A nanobody against an integration host factor-like domain

A glycine, with no side chain to cover its backbone, sat in a loop between helices at the binding site. The target was an integration host factor-like helix-two turn-helix domain-containing protein from an Actinomycetota bacterium, and the binder was a nanobody. Every structure and binding outcome here was a computer prediction, not a measurement.

Target sequence: MQNLFFKIDDARLIRQKRAEIKRDLKKGILTVQELFNKGSDKGIDYRKLISNMKLYEIIISLPDFGKVRTEKLMKKLNINYCKRLRGLGKNQERKFFQYFNIGSQINDSK

Starting nanobody sequence: QVQLVESGGGLVQAGGSLRLSCAASGSISKFYRMGWYRQAPGKQRELVAAIARGDTKIYADSVKGRFTLSRDNAKNTVYLQMNSLKPEDTAVYYCNVQGAGSYWGQGTQVTVSS

Folding the sequences together gives this model.
């Protein structure tokens, strides 16, 4: 069976999933740590999905991060407000991950 | 700056109950989520239950209807009431608080025997 709306449905699905991520981050249903630990789900590669999102969009969606706090953090991290996740330099990505404890082994071996 | 004290784990027969508690202290005014994760041998750590903004409660599908999360705001403590326990609930249970950063307890063992 052919899906005549394959390309259109993919674009709408991507926009829908990104909107769901931002909403879930804002509500605290999804943490930023969980977001970066997501694998594939229902044929969607979440790592690829979020790589083309602006870092600004992700941070401003977090609880208690409004415009002022988000801009202050991005200035502290020396990251341009227009940068997408895939466009972060190695040092920028490290500082971002360190600030939010993303990917750390804080759940120690016990 | 955040300390988490977990308690309530132990050995219990299938069908039994346990109540876990996690008391948070220190600089806790900026947390928006508290809850429990678990990790069984050879498996990845998974969310069990959490309280997020607006007292929104989140449960893993595998524990819905059996586990109940509650909070005592005066004591900055969350409780996980675990009923109808199954052997597959056997794991180390970790308390987690989430704000700008993520903080974890040391873990408490829960073992459910047949």
């Amino acid at each position: 069976m052919q899906n005549l709306f394959f390309k259109i449905d993919d674009a709408r699905l991507i926009r829908q999933k990104r909107a769901e991520i931002k909403r879930d981050l804002k509500k605290g249903i999804l943490t930023v740590q969980e977001l970066f630990n997501k694998g594939s789900d229902k044929g969607i590669d979440y790592r690829k999905l979020i790589s083309n999102m602006k870092l600004y969009e992700i941070i401003i969606s977090l609880p208690d991060f409004g415009k002022v706090r988000t801009e202050k953090l991005m200035k502290k991290l020396n990251i341009n407000y227009c940068k997408r996740l895939r466009g972060l330099g190695k040092n920028q990505e490290r500082k971002f991950f360190q600030y939010f404890n993303i990917g750390s082994q804080i759940n120690d071996s016990k | 700056q955040v300390q988490l004290v977990e308690s309530g784990g132990g050995l219990v027969q299938a069908g039994g109950s346990l109540r876990l508690s996690c008391a948070a202290s220190g600089s806790i005014s900026k947390f928006y989520r508290m809850g429990w994760y678990r990790q069984a041998p050879g498996k990845q750590r998974e969310l069990v239950a959490a309280i997020a903004r607006g007292d929104t409660k989140i449960y893993a599908d595998s524990v819905k209807g059996r586990f109940t999360l509650s909070r005592d705001n005066a004591k900055n403590t969350v409780y996980l009431q675990m009923n109808s326990l199954k052997p597959e609930d056997t794991a180390v249970y970790y308390c987690n608080v989430q704000g700008a950063g993520s903080y974890w307890g040391q873990g408490t063992q829960v073992t459910v025997s047949s």

Numbering ran sequentially along each chain, without an antibody scheme. In the starting model, binder R33 in CDR1 hydrogen-bonded to the backbone of that glycine, target G28, and of target I29. It also lay against target T31 and formed a salt bridge with target E34. Binder Y32 rested on target G28 and P63. In CDR2, binder A52, R53 and I58 met target G28, K27 and I29, respectively, while CDR3 reached target T31 and Q33.

Trial 1 combined Y32G, R33Q and I58M and was predicted to weaken binding. The variant could not be placed reliably on the target. It lacked both the ring that had covered target G28 and P63 and the charge paired with target E34, but no single mutation could be blamed.

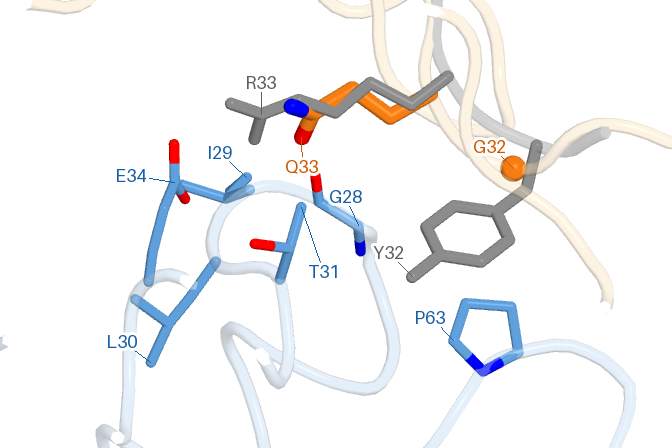
R33Q and Y32G overlaid on the earlier pose near target G28, E34 and P63, with old side chains gray, new ones orange and target residues blue. In every panel, a dashed line is a polar contact in that particular model; the text goes by what most predictions agree on, which may be fewer bonds.

Trial 2, with Y32N, R33T and G101L, gave a predicted loss. Its binding geometry was uncertain. The shorter polar side chains probably could not replace the CDR1 contacts, and the effect of leucine at binder position 101, previously without a stable contact, could not be separated out.

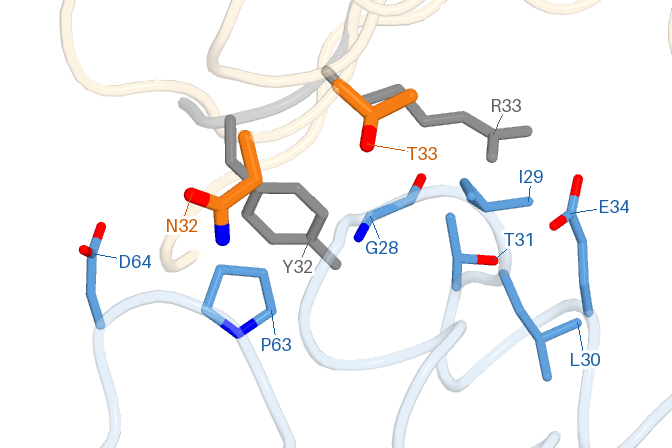
R33T and Y32N superimposed on the earlier pose, beside target G28, E34 and P63.

In trial 3, Y32R alone was disfavored by the calculation. No dependable pose emerged. A flat aromatic ring may have suited target G28 and P63 better than a flexible, positively charged chain.

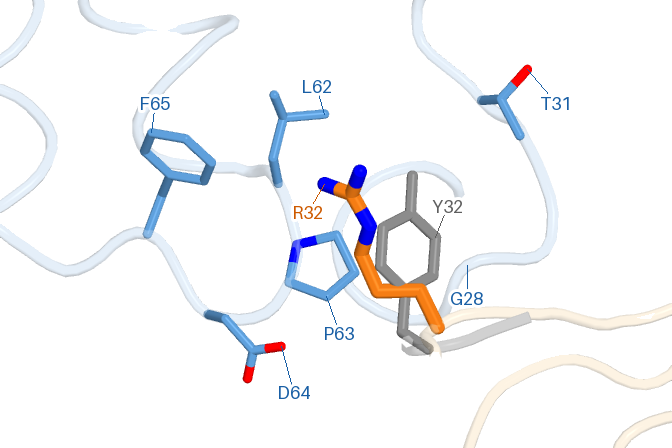
Y32R with target G28, P63 and D64.

Trial 4 introduced A100D in CDR3 and left predicted binding about the same. The alanine had only grazed target Y99 and F100, whereas aspartate formed a salt bridge with target R69. The cost of stripping water from the charges may have offset their attraction. The starting design remained the baseline, the best design so far.

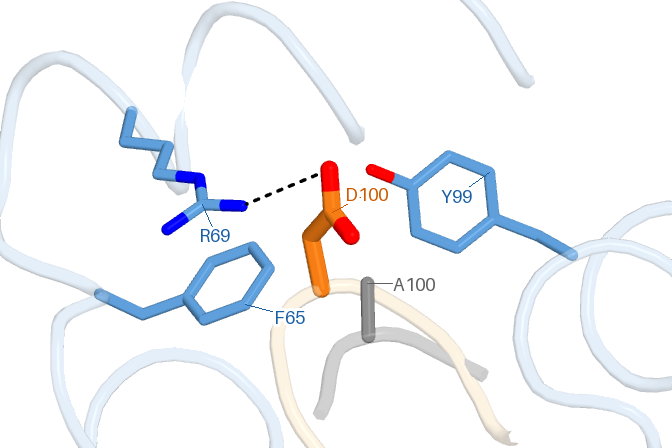
A100D with target F65, R69 and Y99.

Trial 5 brought together T56I, Q98N and G99S for a predicted gain. In CDR2, binder T56 had made no lasting contact, but isoleucine settled against target K27 and I29. In CDR3, shortening Q98 to asparagine gave up a hydrogen bond to target Q33 and loosened contact with target T31, while binder position 99 stayed unengaged. New hydrophobic packing was a plausible explanation, although it was not tested alone. All three mutations entered the baseline.

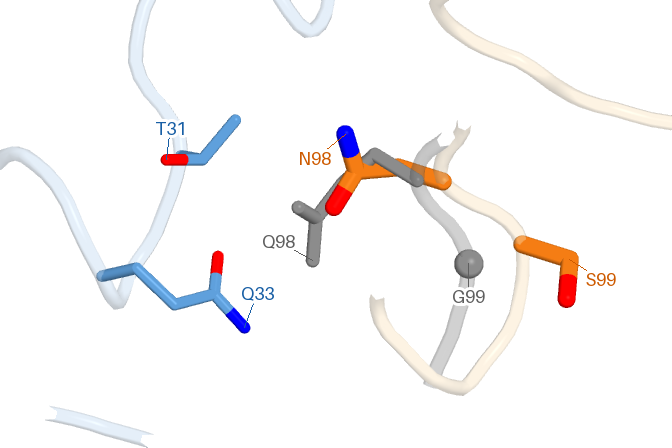
Q98N and G99S beside target T31 and Q33.

With Y32S, R33Q and S102G, the design in trial 6 was expected to be a much weaker binder. The model found no convincing arrangement for it. Side chains that had met target P63, E34 and Q33 were all replaced at once, leaving their shares of the loss unclear.

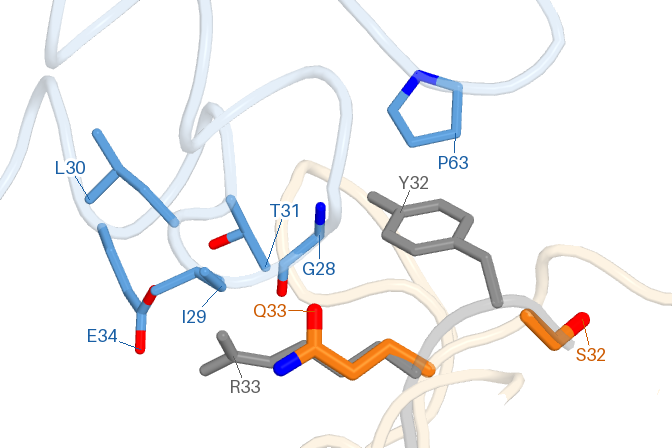
R33Q and Y32S laid over the earlier pose, with target G28, E34 and P63.

Trial 7 made I58L, A100G and G101L, which were predicted to strengthen binding. Binder L58 kept the contact with target I29, and position 100 still only brushed the surface. Binder L101 now lay against target Y99 and F100, where glycine had made no steady contact, and binder N98 gained a hydrogen bond to target Q33. Leucine plausibly suited the aromatic patch, perhaps helped by a flexible glycine next door, but neither effect was isolated. All three were carried forward.

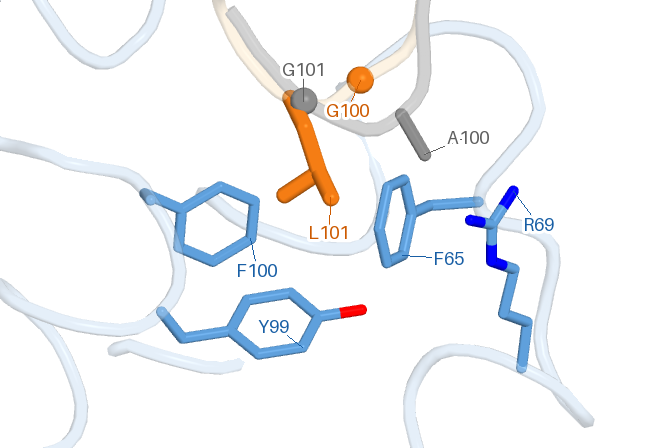
A100G and G101L near target F65, Y99 and F100.

Trial 8 tested R33T, A52G and S102Y and produced a large predicted loss. The original residues had contacted the target stretch from G28 to E34, and their replacements had no trustworthy placement. Losing the arginine was a likely contributor, though trimming A52 or enlarging S102 could also have mattered.

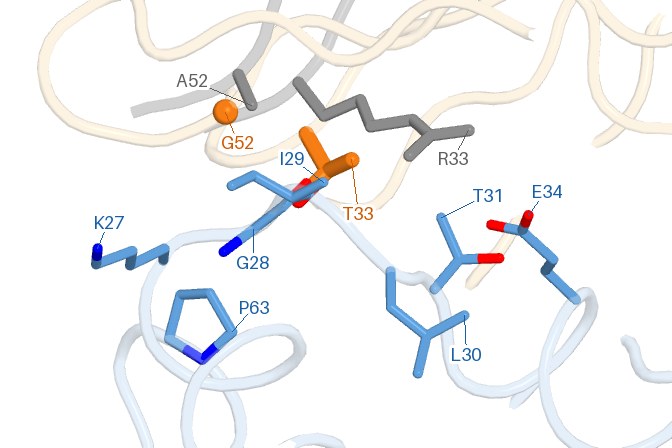
R33T and A52G with target G28, I29 and E34.

The calculation strongly disfavored trial 9, comprising A52T, S99N and L101Y. The pose was unresolved. Each side chain had grown, so crowding was possible: threonine against target G28, asparagine near target D64, or tyrosine against target Y99 and F100.

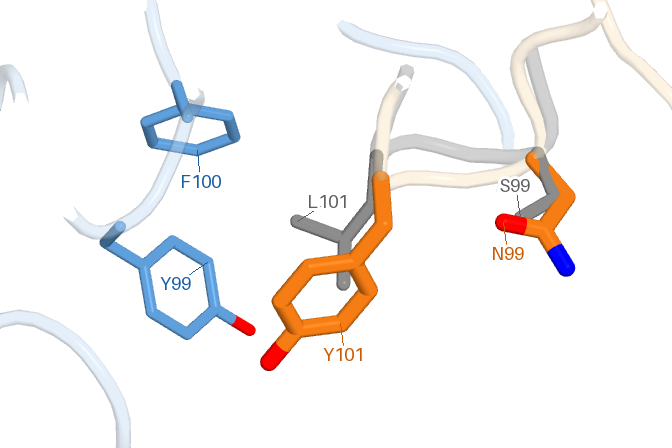
L101Y and S99N mapped onto the earlier pose beside target Y99 and F100.

Trial 10, the single mutation R33H, was predicted to weaken binding greatly. Histidine kept the hydrogen bond to the target G28 backbone and the contact with target T31, but lost the bond to the target I29 backbone and the salt bridge with target E34. New packing of binder A52 against target I29 did not compensate. Histidine is shorter and usually neutral, which suggested that this site depended on arginine's reach and charge.

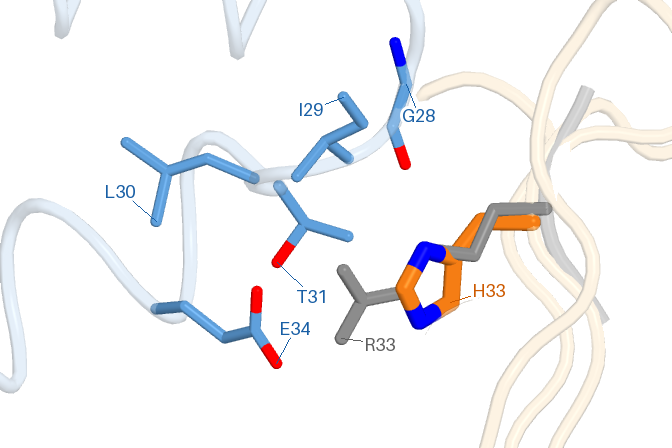
R33H among target G28, I29, T31 and E34.

R33N, in trial 11, led to a large predicted loss. No reliable complex was obtained. Asparagine can donate hydrogen bonds, but a short, neutral amide probably could not link the target's loop backbone to E34, consistent with the histidine result.

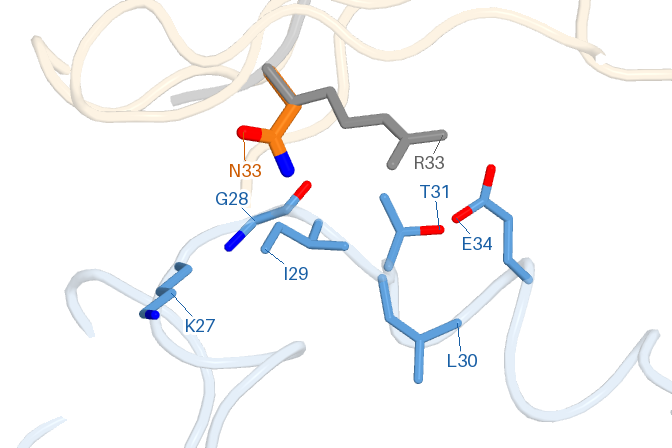
R33N overlaid on the earlier pose, with target G28, I29 and E34.

Trial 12 combined R53S, L58I and G100Y and was expected to yield a weaker binder. Binder S53 kept arginine's contacts with target K27 and added a hydrogen bond to its backbone, but lost those with target K26 and P63. Binder I58 still met target I29. Binder Y100 gained packing against target F65, while binder L101 lost target Y99. The tyrosine may have displaced its neighbor, though the changes at position 53 offered another explanation.

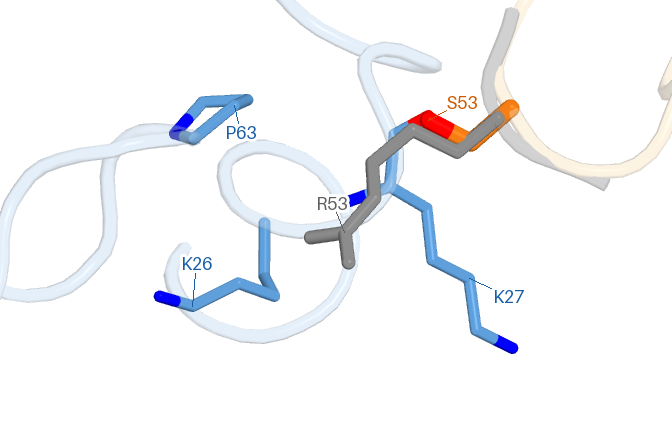
R53S beside target K26, K27 and P63.

In trial 13, A52Y was heavily disfavored by the calculation. Alanine had fitted against target G28, and the tyrosine variant had no well-defined pose. So close to the target backbone, there was probably no room for a large ring.

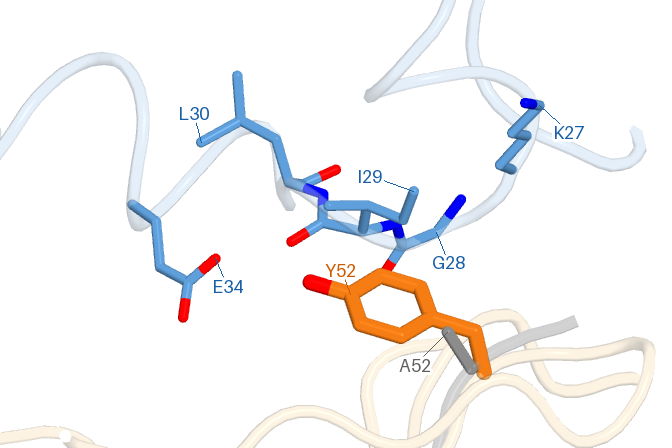
A52Y superimposed on the earlier pose near target K27, G28 and I29.

Trial 14 reversed a charge with R53D and gave a predicted gain. Aspartate kept the backbone hydrogen bond and packing with target K27, while giving up target K26 and P63. Elsewhere, binder Y32 left target G28 to pack against and hydrogen-bond with target D64, binder R33 added packing on G28, and binder S102 lost target Q33. A negative charge may have suited the neighboring target lysines better, although no salt bridge to them appeared, and the rearranged CDR1 contacts may also have helped. R53D joined the baseline.

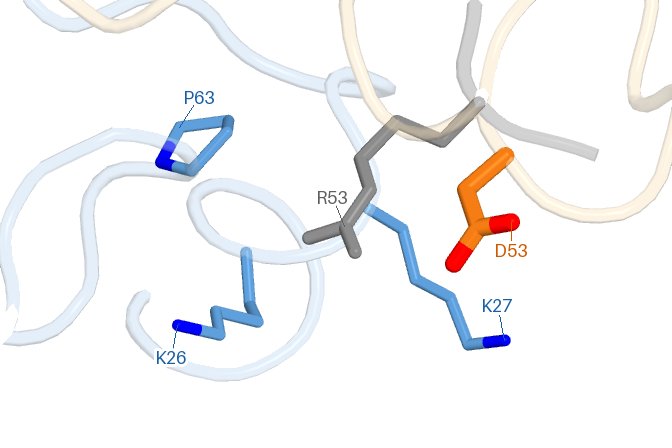
R53D with target K26, K27 and P63.

Trial 15, K57L in CDR2, was predicted to weaken binding. Neither residue touched the target consistently. Even so, binder Y32 lost its hydrogen bond to target D64, and binder S99 and L101 lost packing against target D64 and F65, respectively. The effect seemed indirect, and the contacts did not reveal its cause.

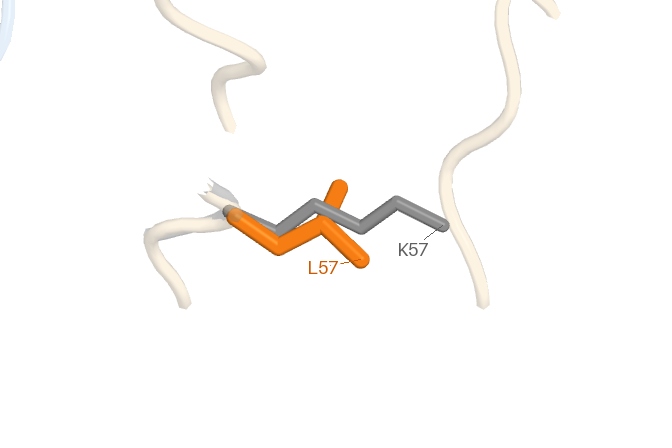
K57L, with no target residue near enough to be drawn.

Y32D, D53N and G100Y made up trial 16, a large predicted loss. The variant's position on the target was uncertain. Aspartate in place of binder Y32 might have repelled target D64. The variant also removed the charge beside target K27 and replaced the glycine whose backbone bonded to target Q33, so the cause remained open.

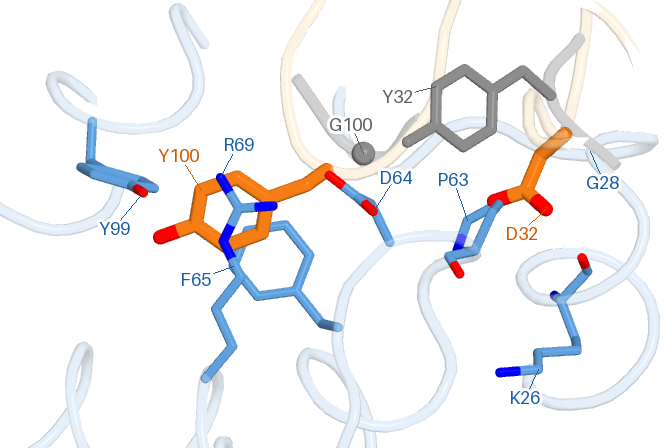
G100Y and Y32D laid over the earlier pose, with target P63, D64 and F65.

Trial 17 introduced R33S, L58Q and G100S, and the calculation strongly disfavored them. No credible pose resulted. Losing the arginine's bonds fitted the earlier pattern, although polar glutamine beside target I29, or a less flexible CDR3, could have added to the loss.

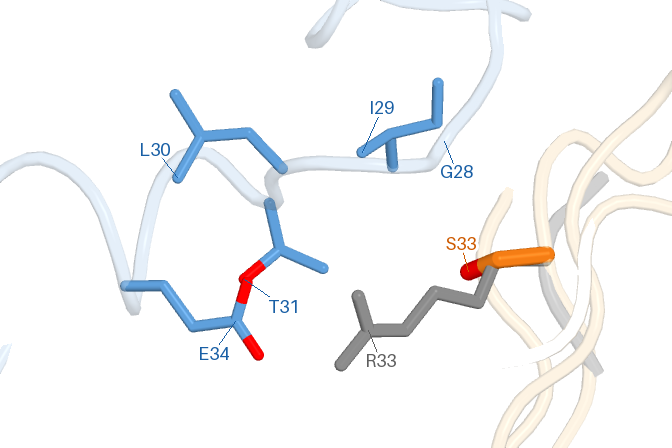
R33S mapped onto the earlier pose beside target G28, I29 and E34.

The best design overall came from trial 14 and was expected to be a far stronger binder than the start. It carried R53D, T56I, I58L, Q98N, G99S, A100G and G101L, and its interface was modelled with confidence.

Final nanobody sequence: QVQLVESGGGLVQAGGSLRLSCAASGSISKFYRMGWYRQAPGKQRELVAAIADGDIKLYADSVKGRFTLSRDNAKNTVYLQMNSLKPEDTAVYYCNVNSGLSYWGQGTQVTVSS

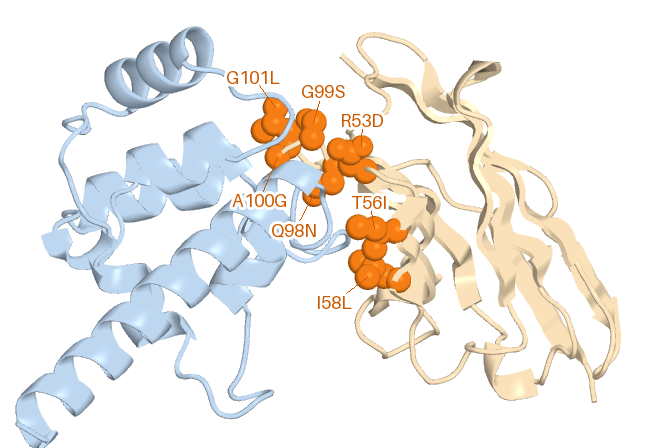
The final complex, with the target pale blue, the binder pale orange and side chains that differ from the start as orange spheres.

The predictions most clearly favored arginine at binder position 33, spanning the backbone of target G28 and I29 and the charge of target E34. Around it, they favored tyrosine at 32 facing target D64, a small alanine at 52 against target G28, and aspartate over arginine at 53 beside target K27. With support only from combined mutations, they also favored aliphatic side chains at binder positions 56 and 58 against target I29, and leucine at 101 against target F65, Y99 and F100. The compact binder residues N98, S99 and G100 supplied hydrogen bonds to target Q33 and D64. The changes to avoid, according to the calculation, were replacing binder R33 or Y32, adding bulk at 52, and exchanging K57 for leucine.